Sequence changes in a minibinder against a bacterial DUF995 domain-containing protein

The starting design is a 65-residue minibinder that finds no reliable position on its target, a bacterial DUF995 domain-containing protein. All structures and outcomes here are computed, and remain unverified by experiment.

Target sequence: MKIMTTALLCAFLTLVASSSAAEKEHWRSVKGTSLQKLFQDKEFADGVHFAYQFKAGGTFAGTEMSKRVSGSWRVQGNEFCWKWVRPPDPEECYAVQQDGAHVRLLINGSEAWYGTLQKLP

Starting design: MELKEQAKEVMEEYIKEQGMNAYILLIRMRKDSDGIIVIRFAVYDRDEGEYIWIKLEYDGEEFTV

Here is the predicted structure of the unmutated complex.
């Protein structure tokens, strides 16, 4: 008799626990001129390792692992491109996806960079 | 499994094989002009108290250090 009452309480608790998995990412592609608006005068950061500030004029600067970094950026077709000057690195271009303040840069559909974009003061 | 996660597993095994007391801080990925994916890892060495950059390359089939 006490087994049937306990079983009902356990089933209720398991239903409550499973509702916590409903949150999903909603990545949307950003393309064309929307890419310029997305990145200009913004900071791209992961909160721990890097923060890069993109100026509307096509330069960026910031910090990575506590060292100063810099380069140039531009939109080419449907891709965000940057060319690092300090340290030097060839130009690389990425497809871009956004989910709220979160942004990721993709290589062949795989996430290469992840962080947040926030307005500069 | 995403490529970034696969690359991380390969680097973790490399760290273990080298006997390093270290862990991965940051992963940077790009594609070069030949289509090779270049993955750079900032690896913090606890014994040295510093990080170093280690490069991994992926040609579409295998990773090389």
């Amino acid at each position: 008799m006490k087994i049937m009452t306990t079983a009902l309480l356990c089933a209720f608790l398991t239903l409550v626990a499973s509702s916590s998995a409903a949150e999903k990412e909603h990545w949307r592609s950003v393309k064309g001129t929307s890419l310029q608006k997305l990145f200009q005068d913004k900071e791209f950061a992961d909160g721990v390792h890097f923060a890069y500030q993109f100026k509307a004029g096509g330069t960026f600067a910031g910090t990575e692992m506590s060292k100063r970094v810099s380069g140039s950026w531009r939109v080419q077709g449907n891709e965000f491109c940057w060319k690092w000057v300090r340290p030097p690195d060839p130009e690389e271009c990425y497809a871009v996806q956004q989910d709220g303040a979160h942004v990721r840069l993709l290589i062949n559909g795989s996430e290469a960079w992840y962080g947040t974009l926030q307005k500069l003061p | 499994m995403e490529l970034k996660e696969q690359a991380k597993e390969v680097m973790e095994e490399y760290i273990k094989e080298q006997g390093m007391n270290a862990y991965i801080l940051l992963i940077r990925m790009r594609k070069d002009s030949d289509g090779i994916i270049v993955i750079r890892f900032a690896v913090y060495d606890r014994d040295e108290g510093e990080y170093i950059w280690i490069k991994l390359e992926y040609d579409g089939e295998e990773f090389t250090v």

Each mutant is built on and compared with the reference, the best design so far. Residues belong to the binder unless assigned to the target.

Glu2Asp + Leu25Gln is a poorer predicted binder than the start. It shortens an acidic side chain near the N-terminus and makes a first-strand position polar. Neither design docks reliably, so contacts cannot explain the difference.

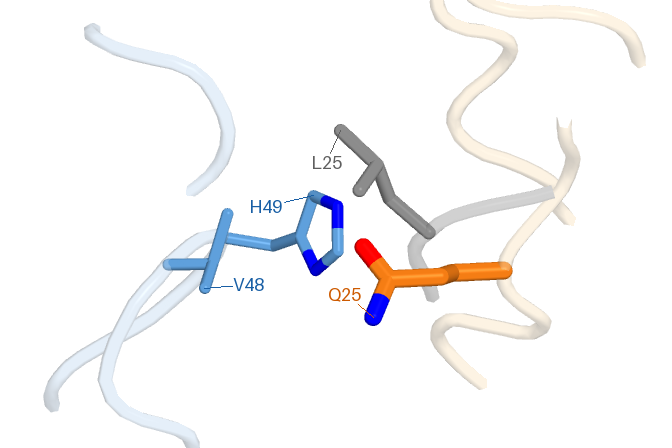
Leu25Gln near target Val48 and His49, with the old binder overlaid on the new pose (old side chain gray, new orange, target residues blue). Each close-up shows one of several predicted models, with close polar atoms joined by dashes; the text goes by what most predictions agree on, which may be fewer bonds.

Leu25Gln + Trp53Val is expected to enhance affinity greatly and becomes the reference. A defined interface appears: Gln25 lies against target His49 and forms a hydrogen bond that a leucine side chain could not make, while Val53, in the fourth strand, packs against target Met65. Leu25Gln gave no such pose alongside Glu2Asp, so removing the bulky tryptophan may matter, although neither change is tested alone.

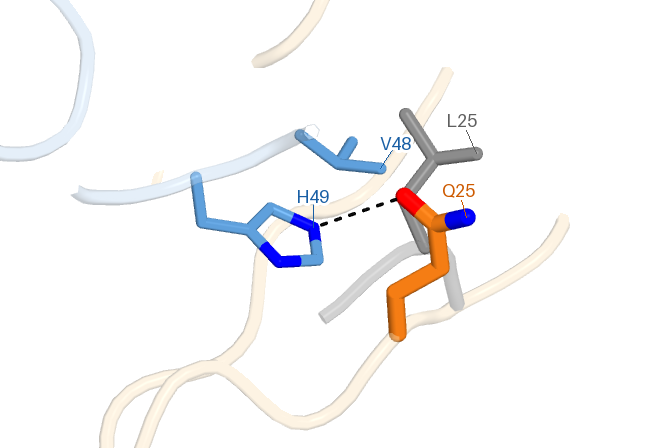
Leu25Gln near target Val48 and His49, with the old binder superimposed on the new pose.

For Asp32Tyr + Ile37Phe, the predicted effect is strongly negative, and the docking becomes uncertain. Asp32 only grazes target Glu92 in the reference, whereas Ile37, in the third strand, rests on target Ile107. An aromatic ring may crowd that aliphatic contact, but either change could be responsible.

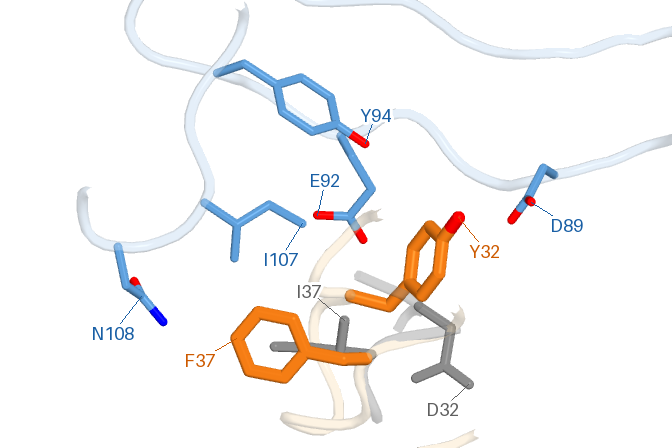
Asp32Tyr + Ile37Phe placed on the earlier pose, with target Asp89, Glu92, Tyr94, Ile107 and Asn108.

Gln25Leu + Ile27Val + Met29Pro + Tyr51Phe is predicted to be highly deleterious. No dependable pose remains. In the reference, Gln25 bonds to target His49, loop residue Ile27 sits against target His49, Glu64 and Met65, and Tyr51 also touches that methionine. Met29 makes a main-chain hydrogen bond with target Ala112, which proline, lacking an amide hydrogen, could disrupt.

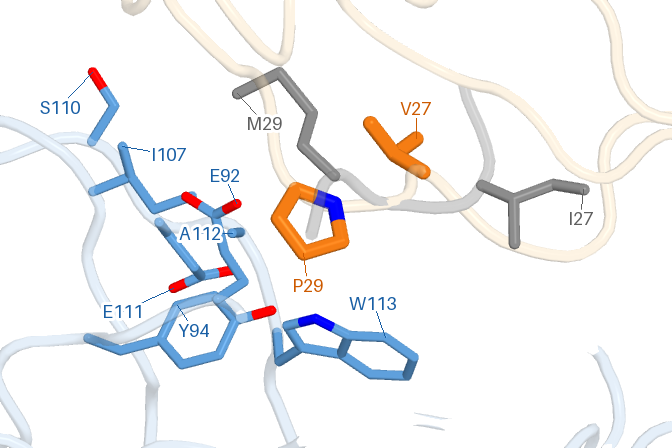
Met29Pro and Ile27Val, with target residues including Ile107, Ala112 and Trp113.

With Lys4Asn + Gln25Thr + Lys31His + Tyr51Asp, the modelled interaction gets much weaker and the pose is lost. Asparagine removes the charge behind the salt bridge from helical Lys4 to target Glu111, and threonine may be too short to reach target His49. Lys31 and Tyr51 had rested on target Ile107 and Met65, respectively. The four effects cannot be separated.

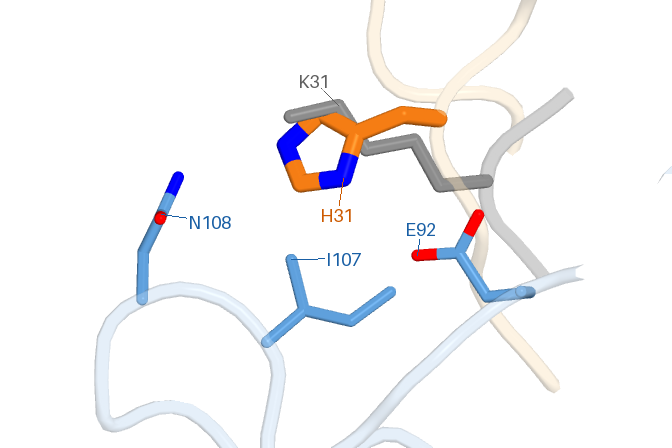
Lys31His beside target Glu92, Ile107 and Asn108.

Gln25Lys + Met29Ile is a far poorer predicted binder, with no settled position. Lysine replaces the neutral amide that bonds to target His49 with a positive charge. Isoleucine stays hydrophobic but branches close to the backbone, where it might disturb the pairing with target Ala112.

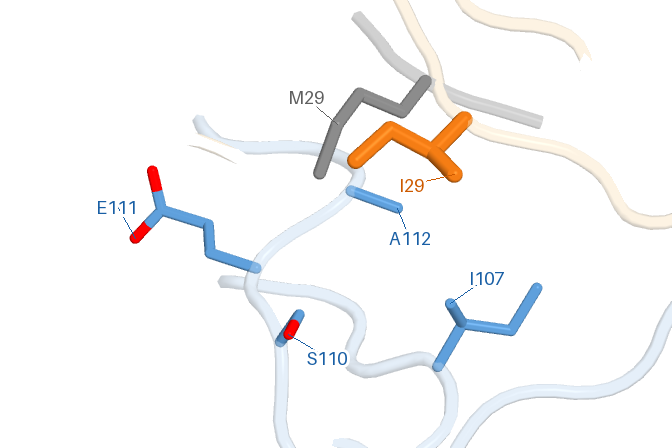
Met29Ile beside target Ile107, Ser110, Glu111 and Ala112.

Ile27Tyr + Val53Met is expected to reduce affinity sharply. Both original residues contact target Met65, and both replacements are larger. Crowding around that methionine is a plausible reason why the mutant no longer docks reliably.

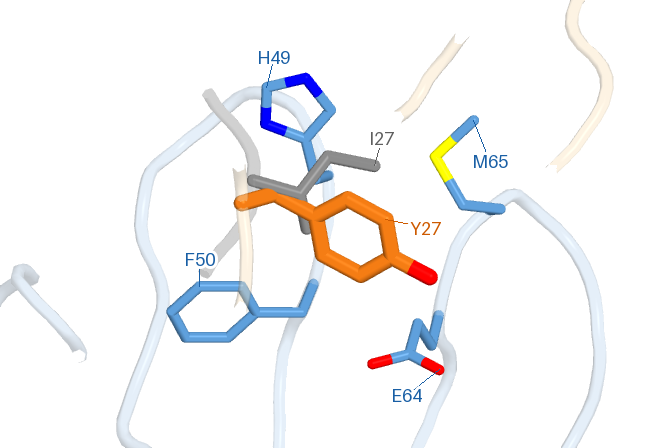
Ile27Tyr with target His49, Phe50, Glu64 and Met65.

The predicted effect of Leu3Tyr + Met29Phe is strongly negative, again leaving the pose undefined. Helical Leu3 merely brushes target Ser110, so suspicion falls more on position 29, where a rigid ring replaces the flexible methionine lying against target Ala112.

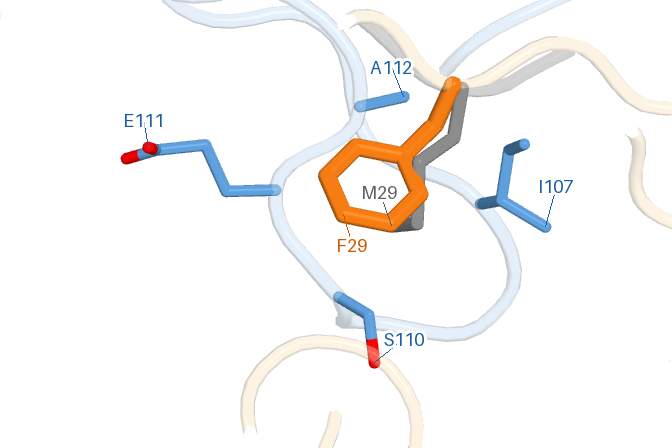
Met29Phe placed on the earlier pose, near target Ile107, Ser110, Glu111 and Ala112.

Leu3Met + Ile27Ser makes the modelled interaction much weaker, and no clear binding mode survives. The first change is conservative and at the edge of the interface. The second removes most of the nonpolar surface facing target His49, Glu64 and Met65, and is the likelier cause.

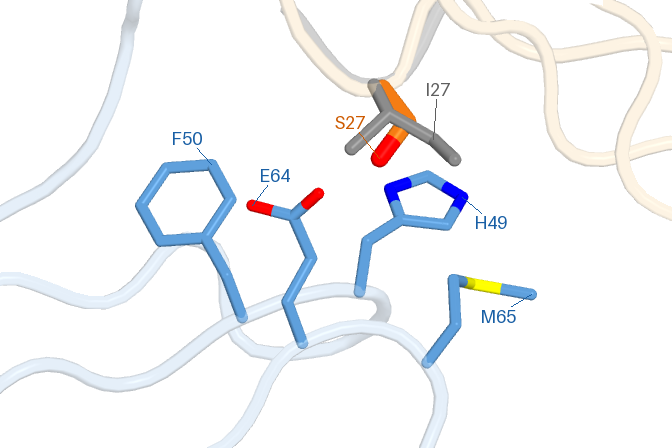
Ile27Ser placed on the earlier pose, near target His49, Phe50, Glu64, Met65 and Ser66.

Arg30Val is predicted to be highly deleterious, and this one change is enough to lose the pose. From the second strand, Arg30 lies against target Trp84 and Trp113 and forms a salt bridge with target Asp89. Its long chain and flat, charged tip suit both aromatic and acidic neighbours, and valine has neither the reach nor the charge.

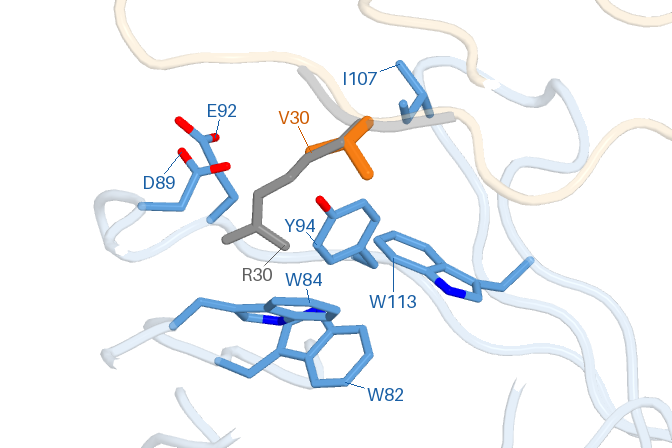
Arg30Val placed on the earlier pose, with target residues including Trp84, Asp89 and Trp113.

Ile27Arg + Asp32Arg is a much poorer predicted binder that fails to dock convincingly. Both positions lie near acidic target residues, Glu64 and Glu92 respectively, yet adding positive charge does not help. The compact shape of Ile27 may matter more than a possible ion pair.

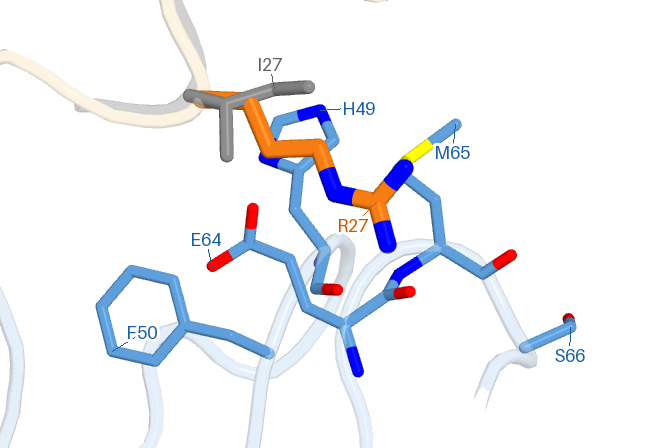
Ile27Arg placed on the earlier pose, near target His49, Phe50, Glu64, Met65 and Ser66.

Ile27Asn + Lys31Ala is expected to reduce affinity greatly, with the placement again uncertain. Asparagine is close to isoleucine in size but offers a polar amide to target Met65, while alanine drops the chain that reached target Ile107. Both plausibly cost nonpolar contact.

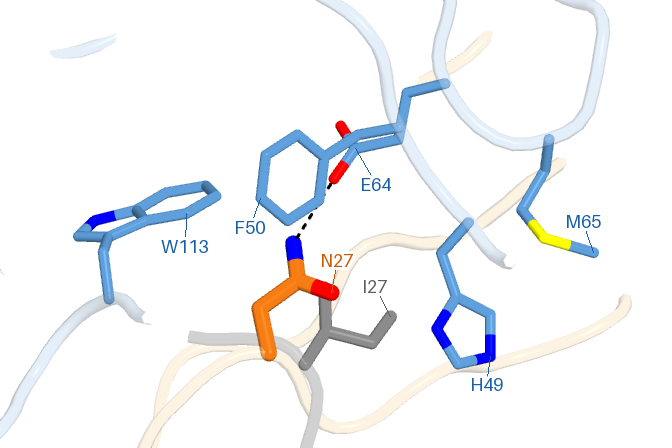
Ile27Asn with target His49, Phe50, Glu64, Met65 and Trp113.

For Ile27Asp, the predicted effect is strongly negative. The pose disappears with no other change, which establishes the sensitivity of this position. Aspartate probably gives up hydrophobic packing while bringing a like charge close to target Glu64.

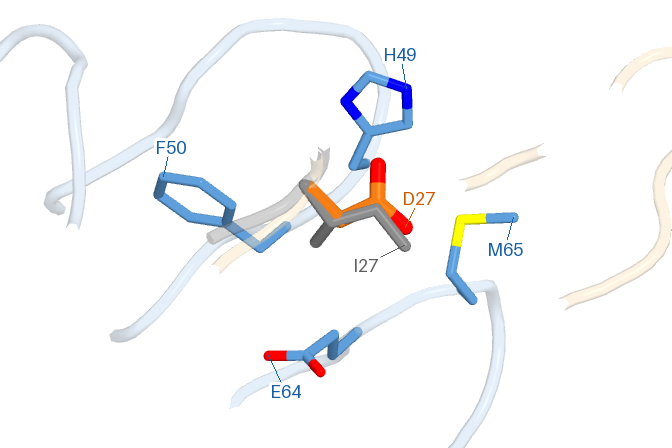
Ile27Asp placed on the earlier pose, near target His49, Phe50, Glu64 and Met65.

The modelled interaction gets far weaker with Ile27Trp + Arg30Met, which has no reliable pose. Tryptophan may be too large for the space beside target His49 and Met65. Methionine keeps some of arginine's length but cannot form the salt bridge with target Asp89.

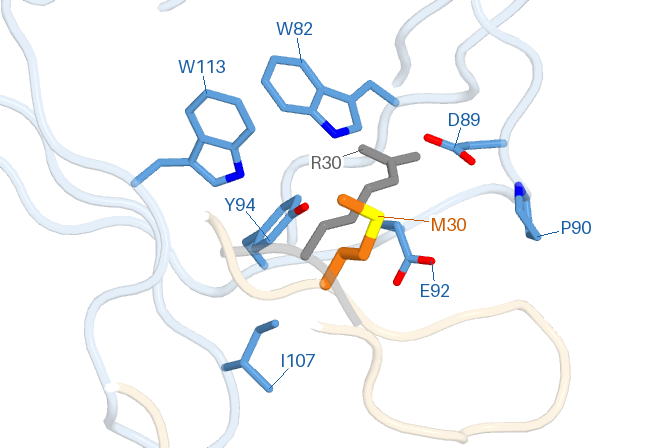
Arg30Met with target residues including Trp82, Asp89, Glu92 and Trp113.

Arg40Pro is predicted to be beneficial and becomes the reference. This third-strand position gives up a salt bridge with target Glu64 for only a glancing contact, and proline is usually unfavorable in a strand. However, Arg30 gains hydrogen bonds to target Tyr94 and the backbone of target Trp82, and now packs against target Glu92, while Lys31 leaves target Ile107. The benefit may therefore be indirect, through a shift that seats Arg30 better.

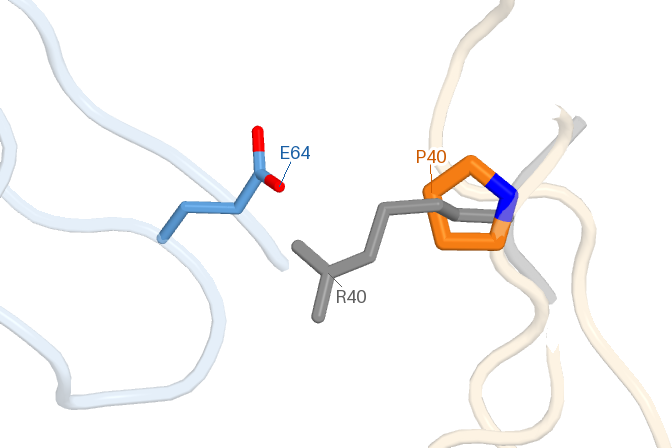
Arg40Pro beside target Glu64.

Glu2Asp + Lys8Glu + Asp34Asn + Arg46Tyr is a better predicted binder and is carried forward as the reference. Glu2 had no lasting contact, but the shorter Asp2 lies against target Ser110 and hydrogen-bonds to it. The other three positions make no persistent target contact before or after. Elsewhere, Lys4 gains a backbone hydrogen bond with target Ser110, Arg28 meets target Glu64, and Lys31 meets target Glu92. Arg30 loses its bond to target Tyr94, and Tyr51 leaves target Met65. Asp2 offers the most direct explanation, but it is not isolated, and the same change was part of a poorer predicted binder when the design did not yet dock.

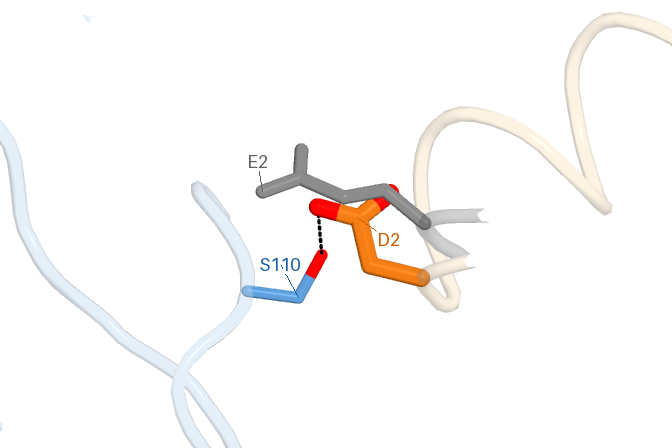
Glu2Asp beside target Ser110.

Asp2Ser + Val10Ala + Lys16Glu + Gln25Ala is expected to reduce affinity greatly. Ser2 and Ala25 only skim target Ser110 and His49, and both hydrogen bonds are gone, which probably accounts for the decline. In the helix, Ala10 picks up a contact with target Ile3, while position 16 still has no steady partner. Arg30 regains its bond to target Tyr94, evidently without making up for the losses.

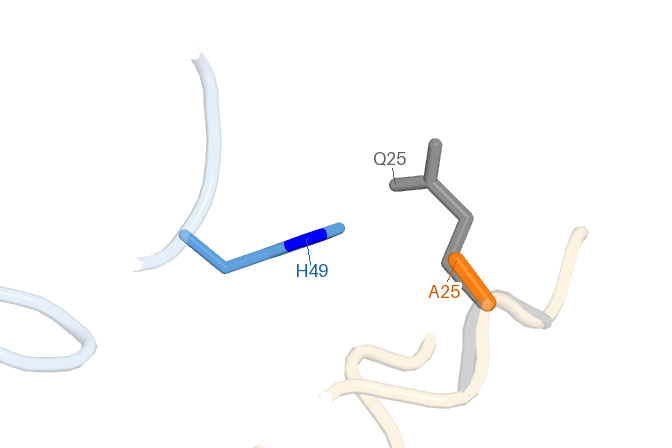
Gln25Ala beside target His49, with the old binder overlaid on the new pose.

The best design is therefore Glu2Asp + Lys8Glu + Leu25Gln + Asp34Asn + Arg40Pro + Arg46Tyr + Trp53Val. It is a far better predicted binder than the start, with a confidently modelled interface.

Best design: MDLKEQAEEVMEEYIKEQGMNAYIQLIRMRKDSNGIIVIPFAVYDYDEGEYIVIKLEYDGEEFTV

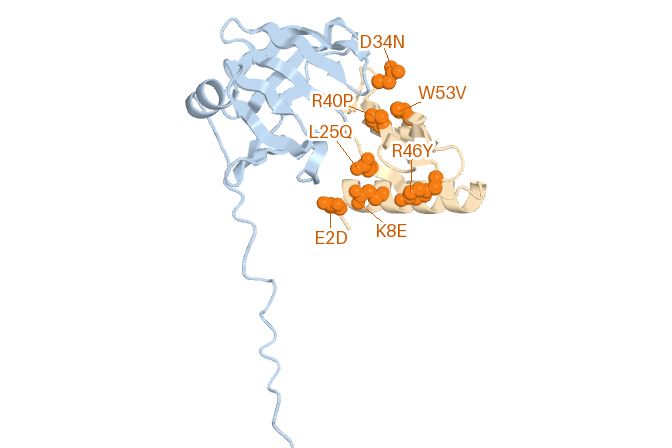
The whole final complex, with the target pale blue, the binder pale orange and side chains that differ from the start as orange spheres.

The predictions favor a binder whose interface centers on positions 25 to 31. The best-supported needs are a compact hydrophobic isoleucine at 27, against target His49, Glu64 and Met65, and arginine at 30, between the target's Trp84, Trp113 and Asp89. On less direct evidence, they favor glutamine at 25 to bond with target His49, and methionine at 29 to contact target Ile107 and Ala112 while its backbone pairs with the latter. Modest nonpolar side chains complete the packing: Ala42 and Val53 on target Met65, and Ile37 on target Ile107. Asp2 bonds to target Ser110, while Lys4 and Arg28 form salt bridges with target Glu111 and Glu64. Proline is preferred to arginine at 40, despite the salt bridge it gives up.

The predictions argue against an acidic residue at 27 and a short, uncharged one at 30. From combined changes only, they also discourage other replacements at 25, 27 and 29, larger side chains at 37 and 53, and losing the hydrogen bond at 2.